Scientist: The target is a DUF2849 domain-containing protein from Rhodospirillales.

Target sequence: MSLQVVTANRLGDGLVVFLTAEGGWSEDINQSRVADGKEAGDALLAEASAPELDTVIVGPYLIEVEQQDGGLVPTKYREVLRTKGPSVRQDLGYQAG

Starting binder: SMEDEIEKLLKELDEIQKEFEEIGGEKIVKAIETFKHFVKEEMEEAKKKGEDIMEDIKEEVKDRVKIYKKMAKKLKKLKQ

In silico complex, binder last:
């Protein structure tokens, strides 16, 4: 069984975001709604691909993650790069060790 | 070389930033600038540590170029 989350880029500011349990979008991967298994993942992506979201986000897709002590971590390094984002750490203040 | 390919993609981002400056995407311009600095830093750290991650960096930059182009098209349509 693999855990998946939906990621996209927010149209308004270009930042990497993740679909939350409340149906919104967060820059913090640890706020993601987690889908367990292919069926749940496909349903979550379909929700994120709704036409109403065409003005909110761009390019929604599923990434595989693992639950670890510090939160969710993508299983592929390319997606880890995505979660590091285009930010200077001190200015954002969401870095947690 | 992989590094040359990434630099070419970074130059594509320069052109995309100019497009956003014209259509009114100030926050996106800043996000792209920050991303370019991040890419350059990751490349330098990978070379210092001898890490073989340049292909991963290239693919992430390539995907980001596609996304930013799509965003530019959407913003132009919304502002017409």
């Amino acid at each position: 069984m693999s855990l998946q989350v939906v990621t996209a880029n927010r149209l308004g500011d270009g930042l990497v975001v993740f679909l939350t349990a409340e149906g919104g979008w967060s820059e913090d991967i640890n706020q993601s709604r987690v889908a367990d298994g292919k069926e749940a993942g496909d349903a979550l992506l379909a929700e994120a691909s709704a036409p109403e979201l065409d003005t909110v986000i761009v390019g929604p897709y599923l990434i595989e993650v693992e639950q670890q002590d510090g939160g969710l971590v993508p299983t592929k390094y390319r997606e880890v790069l995505r979660t590091k984002g285009p930010s200077v750490r001190q200015d954002l203040g969401y870095q947690a060790g | 070389s992989m590094e040359d390919e990434i630099e070419k993609l970074l130059k594509e981002l320069d052109e995309i930033q100019k497009e956003f400056e014209e259509i009114g995407g100030e926050k996106i311009v800043k996000a792209i600038e920050t991303f370019k600095h991040f890419v350059k830093e990751e490349m330098e750290e990978a070379k210092k540590k001898g890490e073989d991650i340049m292909e991963d960096i290239k693919e992430e930059v390539k995907d980001r170029v596609k996304i930013y182009k799509k965003m530019a098209k959407k913003l132009k349509k919304l502002k017409q």

Colleague: All structures and binding effects here are computed, with no binder made or tested.

Scientist: What does I28L+L75W+L78K do to the binder? Ile28 touches target Asp13, Leu75 meets target Leu11, and Leu78 grazes target Leu11 and Thr55.

Colleague: It is predicted to be neutral, so the starting design remains our template, the best so far. Trp75 adds a hydrogen bond to target Leu11's backbone and reaches Gly12, while Lys78 makes no lasting contact.

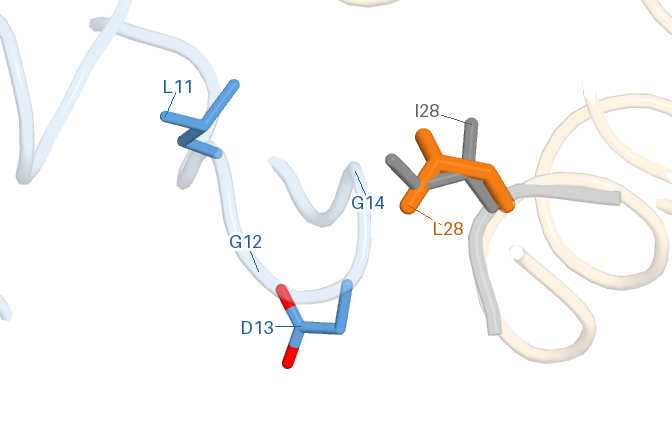
I28L near target Asp13, with the old side chain gray, the new one orange and target residues blue. These views use one predicted model apiece and draw its polar contacts as dashes; the text goes by what most predictions agree on, which may be fewer bonds.

Scientist: And D56K+M71E+L75P? Asp56 lies against target Tyr77 and Arg78, Met71 against Leu11, Gly14 and Val58, and Leu75 against Leu11.

Colleague: Predicted binding is far weaker, with no reliable placement of the binder. Lysine beside arginine, charge against a hydrophobic patch and proline within a helix could each contribute.

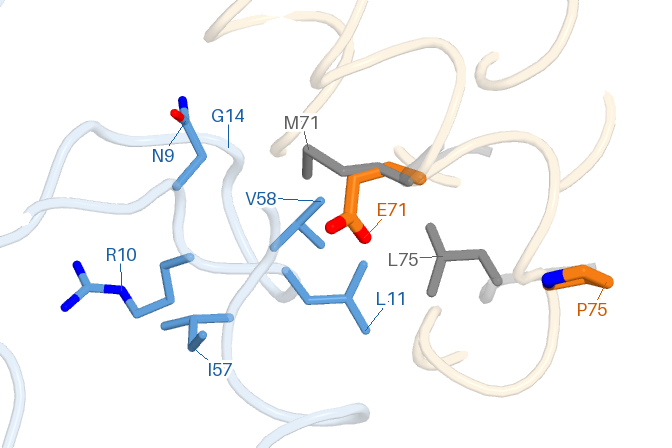
M71E and L75P near target Leu11 and Val58, overlaid on the template's pose.

Scientist: What about K74Y? Lys74 touches target Leu11 and Val58, and holds Asp54 by a salt bridge and a backbone hydrogen bond.

Colleague: This mutant underperforms in silico. Tyrosine keeps the hydrophobic contacts but loses the links to target Asp54, suggesting that lysine's charged tip matters.

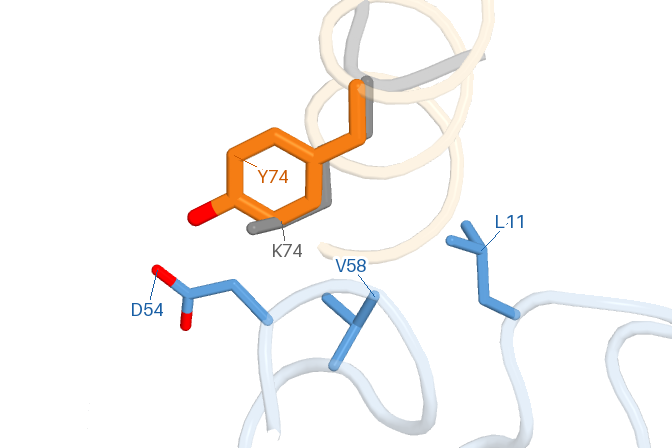
K74Y with target Leu11, Asp54 and Val58.

Scientist: Take I28V+A31T+I53R. Ile28 meets target Asp13, Ala31 grazes Asp13, Leu15 and Pro86, and Ile53, in a binder loop, touches target Tyr77.

Colleague: It is expected to enhance affinity and becomes the template. Val28 and Arg53 keep their partners, while Thr31 hydrogen-bonds to target Asp13's backbone and fits against Gly14, Leu15 and Pro86. That closer fit may explain the gain, though no swap is isolated.

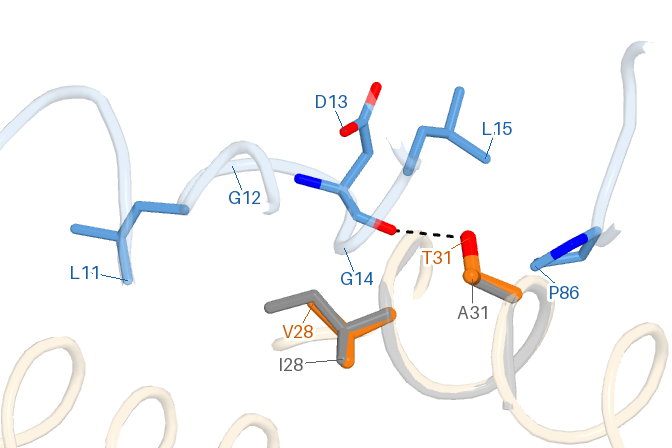
A31T and I28V near target Asp13, Leu15 and Pro86.

Scientist: How does E42N+E59V+M71S fare? Glu42 hydrogen-bonds to target Tyr77, touches Leu81 and pairs with Lys84. Glu59 meets target Arg78, and Met71 covers Leu11, Gly14 and Val58.

Colleague: Predicted binding is about level, so the template stands. Val59 keeps its contact, but Asn42 and Ser71 only brush the target. Binder Tyr68 gains a hydrogen bond to target Gly14's backbone, perhaps compensating.

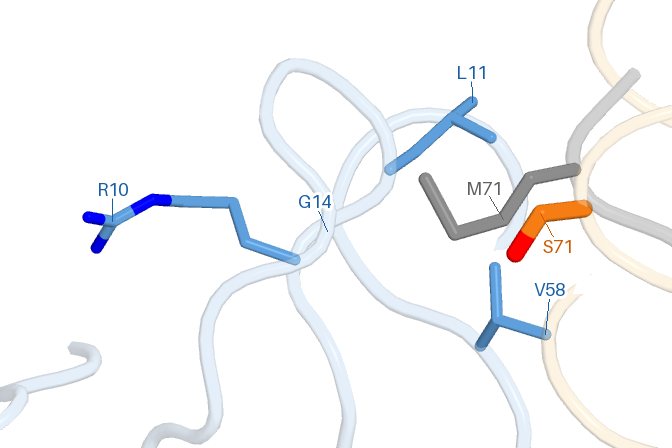
M71S near target Leu11, Gly14 and Val58.

Scientist: And I67Y, where isoleucine rests on target Asn9 and Val58?

Colleague: The swap is predicted to be deleterious. Tyr67 meets target Gly59 and Tyr61 instead, probably because the ring is too large for the original spot.

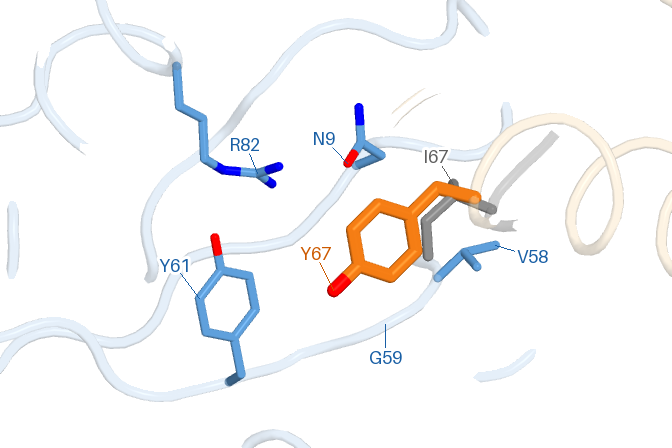
I67Y among target Asn9, Val58, Gly59 and Tyr61.

Scientist: Asp63 forms a salt bridge with target Arg78. What happens with D63N?

Colleague: Little changes in silico. Asn63 only skims target Tyr61 and Arg82, so that bridge appears dispensable.

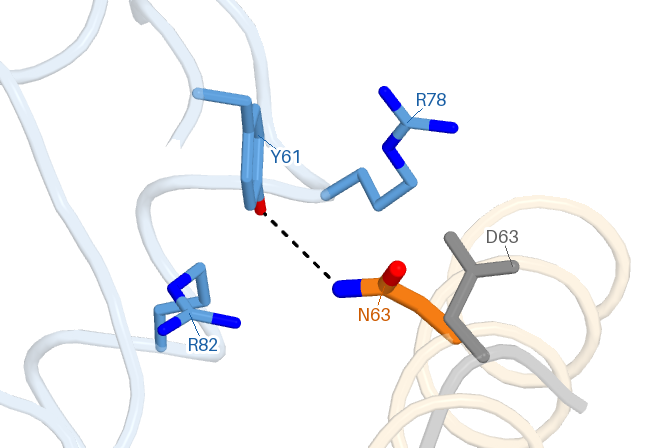
D63N near target Tyr61, Arg78 and Arg82.

Scientist: What about E60L? Glu60 forms salt bridges with target Arg78 and Arg82.

Colleague: Predicted binding is stronger, and this becomes the template. Leu60 nestles against target Leu81 and Arg82, although binder Glu42 loses its hydrogen bond to target Tyr77. Burying nonpolar surface here probably pays more than pairing charges, which water competes for.

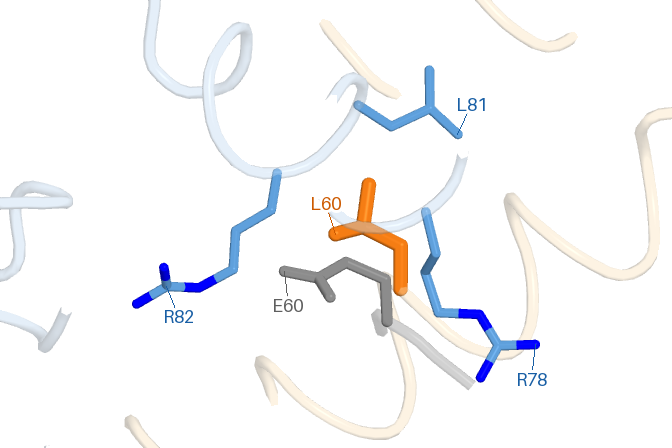
E60L with target Arg78, Leu81 and Arg82.

Scientist: Consider F35W+E59P+K70P. Phe35 grazes target Gly85, Glu59 touches Arg78, and Lys70 touches Val58.

Colleague: That is expected to reduce affinity. Trp35 covers target Gly85 and Pro86, but Pro70 loses contact, and binder Arg64 and Lys74 lose hydrogen bonds to the target backbone. The prolines plausibly distort the binder's third helix.

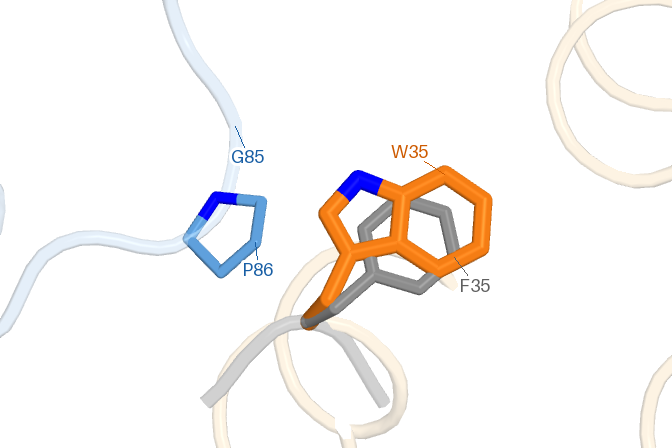
F35W beside target Gly85 and Pro86.

Scientist: And H37Q, where histidine has no persistent target contact?

Colleague: It is predicted to be neutral. Gln37 also stays clear of the target, which likely explains why.

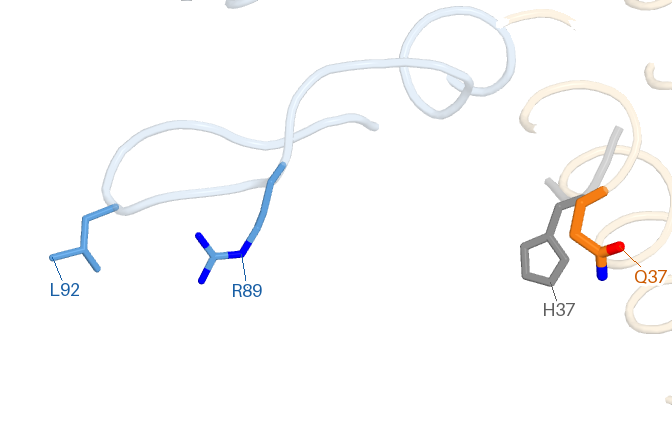
H37Q with target Arg89 and Leu92.

Scientist: What of F35Y+E41D+I67V? Phe35 brushes target Gly85, Glu41 has no regular partner, and Ile67 meets target Asn9 and Val58.

Colleague: It matches the template in silico and is not kept. Tyr35 touches target Pro86, and Val67 retains only Asn9. Position 67 seems to tolerate shrinking better than enlargement.

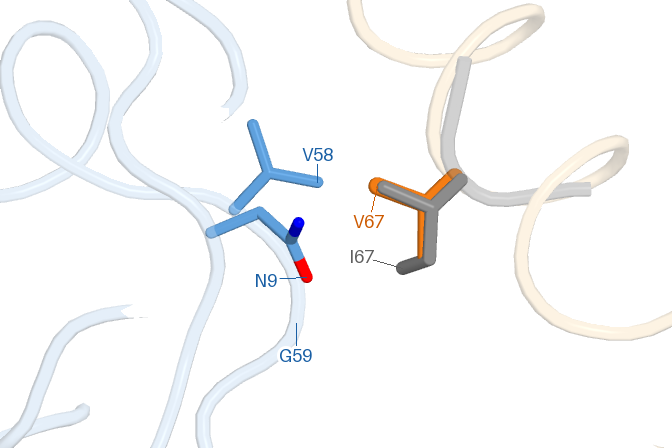
I67V near target Asn9 and Val58.

Scientist: Next is F38L+E51L+L60E. Phe38 lies on target Leu81, Lys84 and Gly85, Glu51 has no stable partner, and Leu60 meets target Leu81 and Arg82.

Colleague: Predicted binding is weaker. Leu38 keeps the same partners, and Leu51 finds none. Glu60 pairs with target Arg78 but leaves Arg82, and undoing the earlier leucine gain is the likeliest cause.

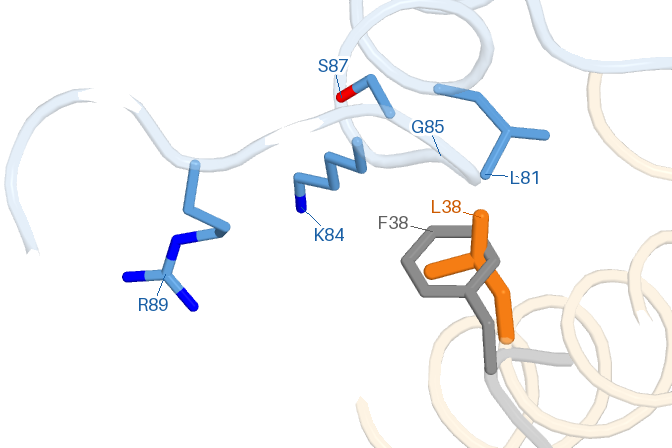
F38L, from the combined mutant, near target Leu81, Lys84 and Gly85.

Scientist: And F38L alone, at that same target patch?

Colleague: No real change in affinity is expected, and Phe38 stays. Leu38 holds target Lys84 and Gly85 while releasing Leu81. The ring seems optional, which points to the other swaps for the previous loss.

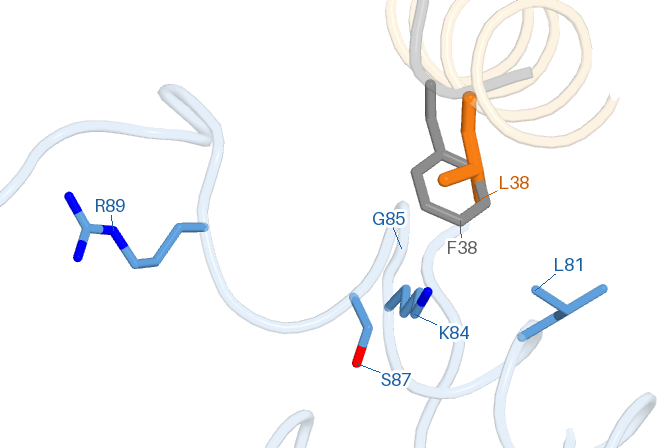
F38L alone near target Leu81, Lys84 and Gly85.

Scientist: How about T31K+R53F+L78S? Thr31 hydrogen-bonds to target Asp13's backbone and touches Gly14 and Pro86. Arg53 meets target Tyr77, and Leu78 meets Thr55.

Colleague: It underperforms badly in silico. Lys31 touches only target Leu15, Phe53 stays on Tyr77, and Ser78 loses contact. A long lysine may not fit threonine's niche, but the blame could be shared.

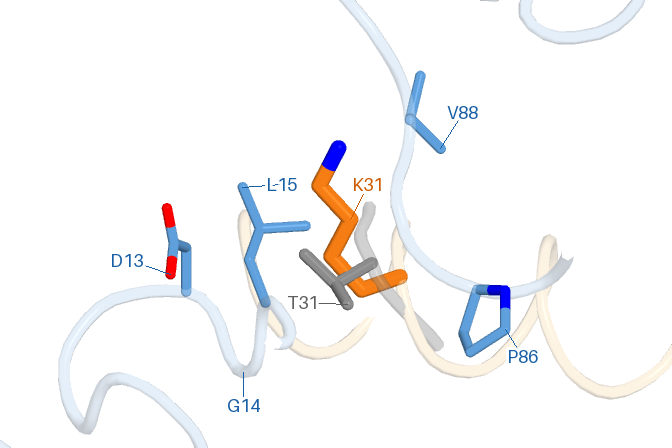
T31K near target Asp13, Gly14, Leu15 and Pro86.

Scientist: And T34S+E51L+M71I? Thr34 touches target Pro86, Glu51 lacks a steady partner, and Met71 covers target Leu11, Gly14 and Val58.

Colleague: The combination is predicted to be beneficial and becomes the template. Ser34 keeps target Pro86, Leu51 stays out of contact, and Ile71 rests on target Leu11 and Val58. Binder Lys74 and Leu75 also settle onto target Leu11. Snugger packing there may help, though no single swap can be credited.

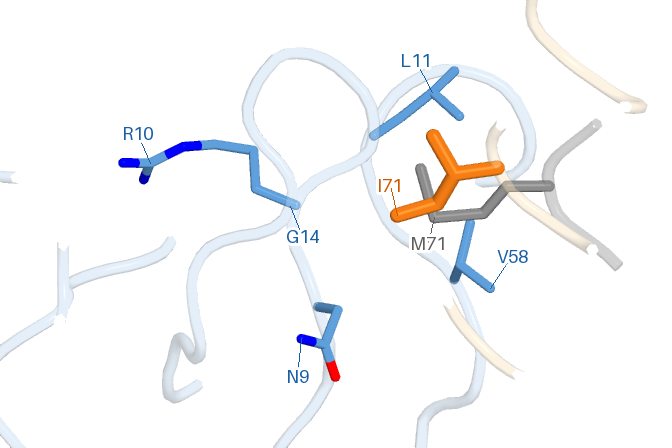
M71I near target Leu11, Gly14 and Val58.

Scientist: What does K27R+D56A+L60E do? Lys27 touches target Asp13, Asp56 meets Tyr77 and pairs with Arg78, and Leu60 covers Leu81 and Arg82.

Colleague: It is expected to reduce affinity. Arg27 keeps its partner, and Ala56 retains only target Tyr77. Binder Glu60 and Asp63 pair with target Arg78, but that apparently cannot replace what Leu60 and perhaps Asp56 supplied.

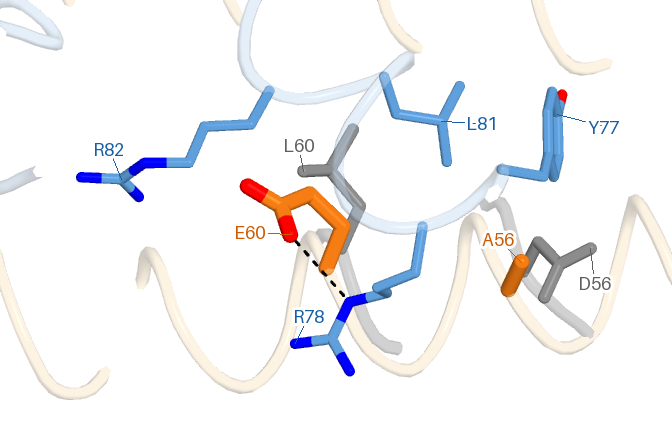
D56A and L60E with target Tyr77, Arg78, Leu81 and Arg82.

Scientist: And K27T+V28S+E42P? Lys27 and Val28 lie against target Asp13, and Glu42 against Leu81.

Colleague: Predicted binding is much weaker. Thr27 and Pro42 keep their partners, while Ser28 only skims the target's Asp13 loop. Binder Arg53 loses a hydrogen bond to target Tyr77, and binder Lys74 leaves target Val58. Looser packing and a proline in the second helix are plausible causes.

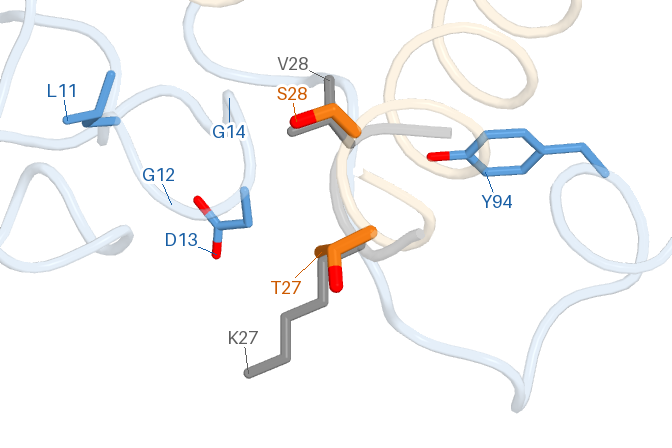
V28S and K27T near target Gly12, Asp13 and Gly14.

Scientist: Which design is best overall?

Colleague: The template carrying I28V+A31T+T34S+E51L+I53R+E60L+M71I, which far outperforms the start in silico and has a confidently modelled interface.

Final binder: SMEDEIEKLLKELDEIQKEFEEIGGEKVVKTIESFKHFVKEEMEEAKKKGLDRMEDIKELVKDRVKIYKKIAKKLKKLKQ

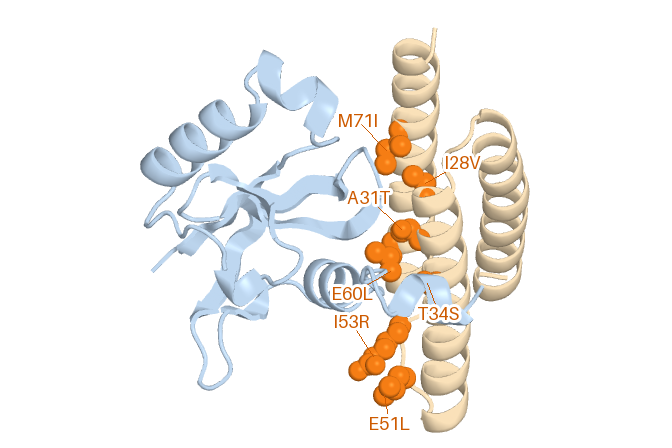
The final complex, with the target pale blue, the binder pale orange and changed side chains as orange spheres.

Scientist: So what does this target want from a binder?

Colleague: The predictions favor leucine at binder position 60, against target Leu81 and Arg82, and lysine at 74, reaching target Asp54. They also favor a compact aliphatic residue at 67, beside target Asn9. Single swaps support those choices.

Less certainly, they favor Val28 and Thr31 along the target's Asp13 loop, and hydrophobic Ile71 and Leu75 over target Leu11. Binder Arg53 and Asp56 engage target Tyr77, with Asp56 also pairing with Arg78, while phenylalanine or leucine serves at 38.

Avoid glutamate at 60, tyrosine at 67 or 74, and probably lysine at 31. Prolines within the binder's helices appear only in mutants predicted to bind more weakly, so avoid those too.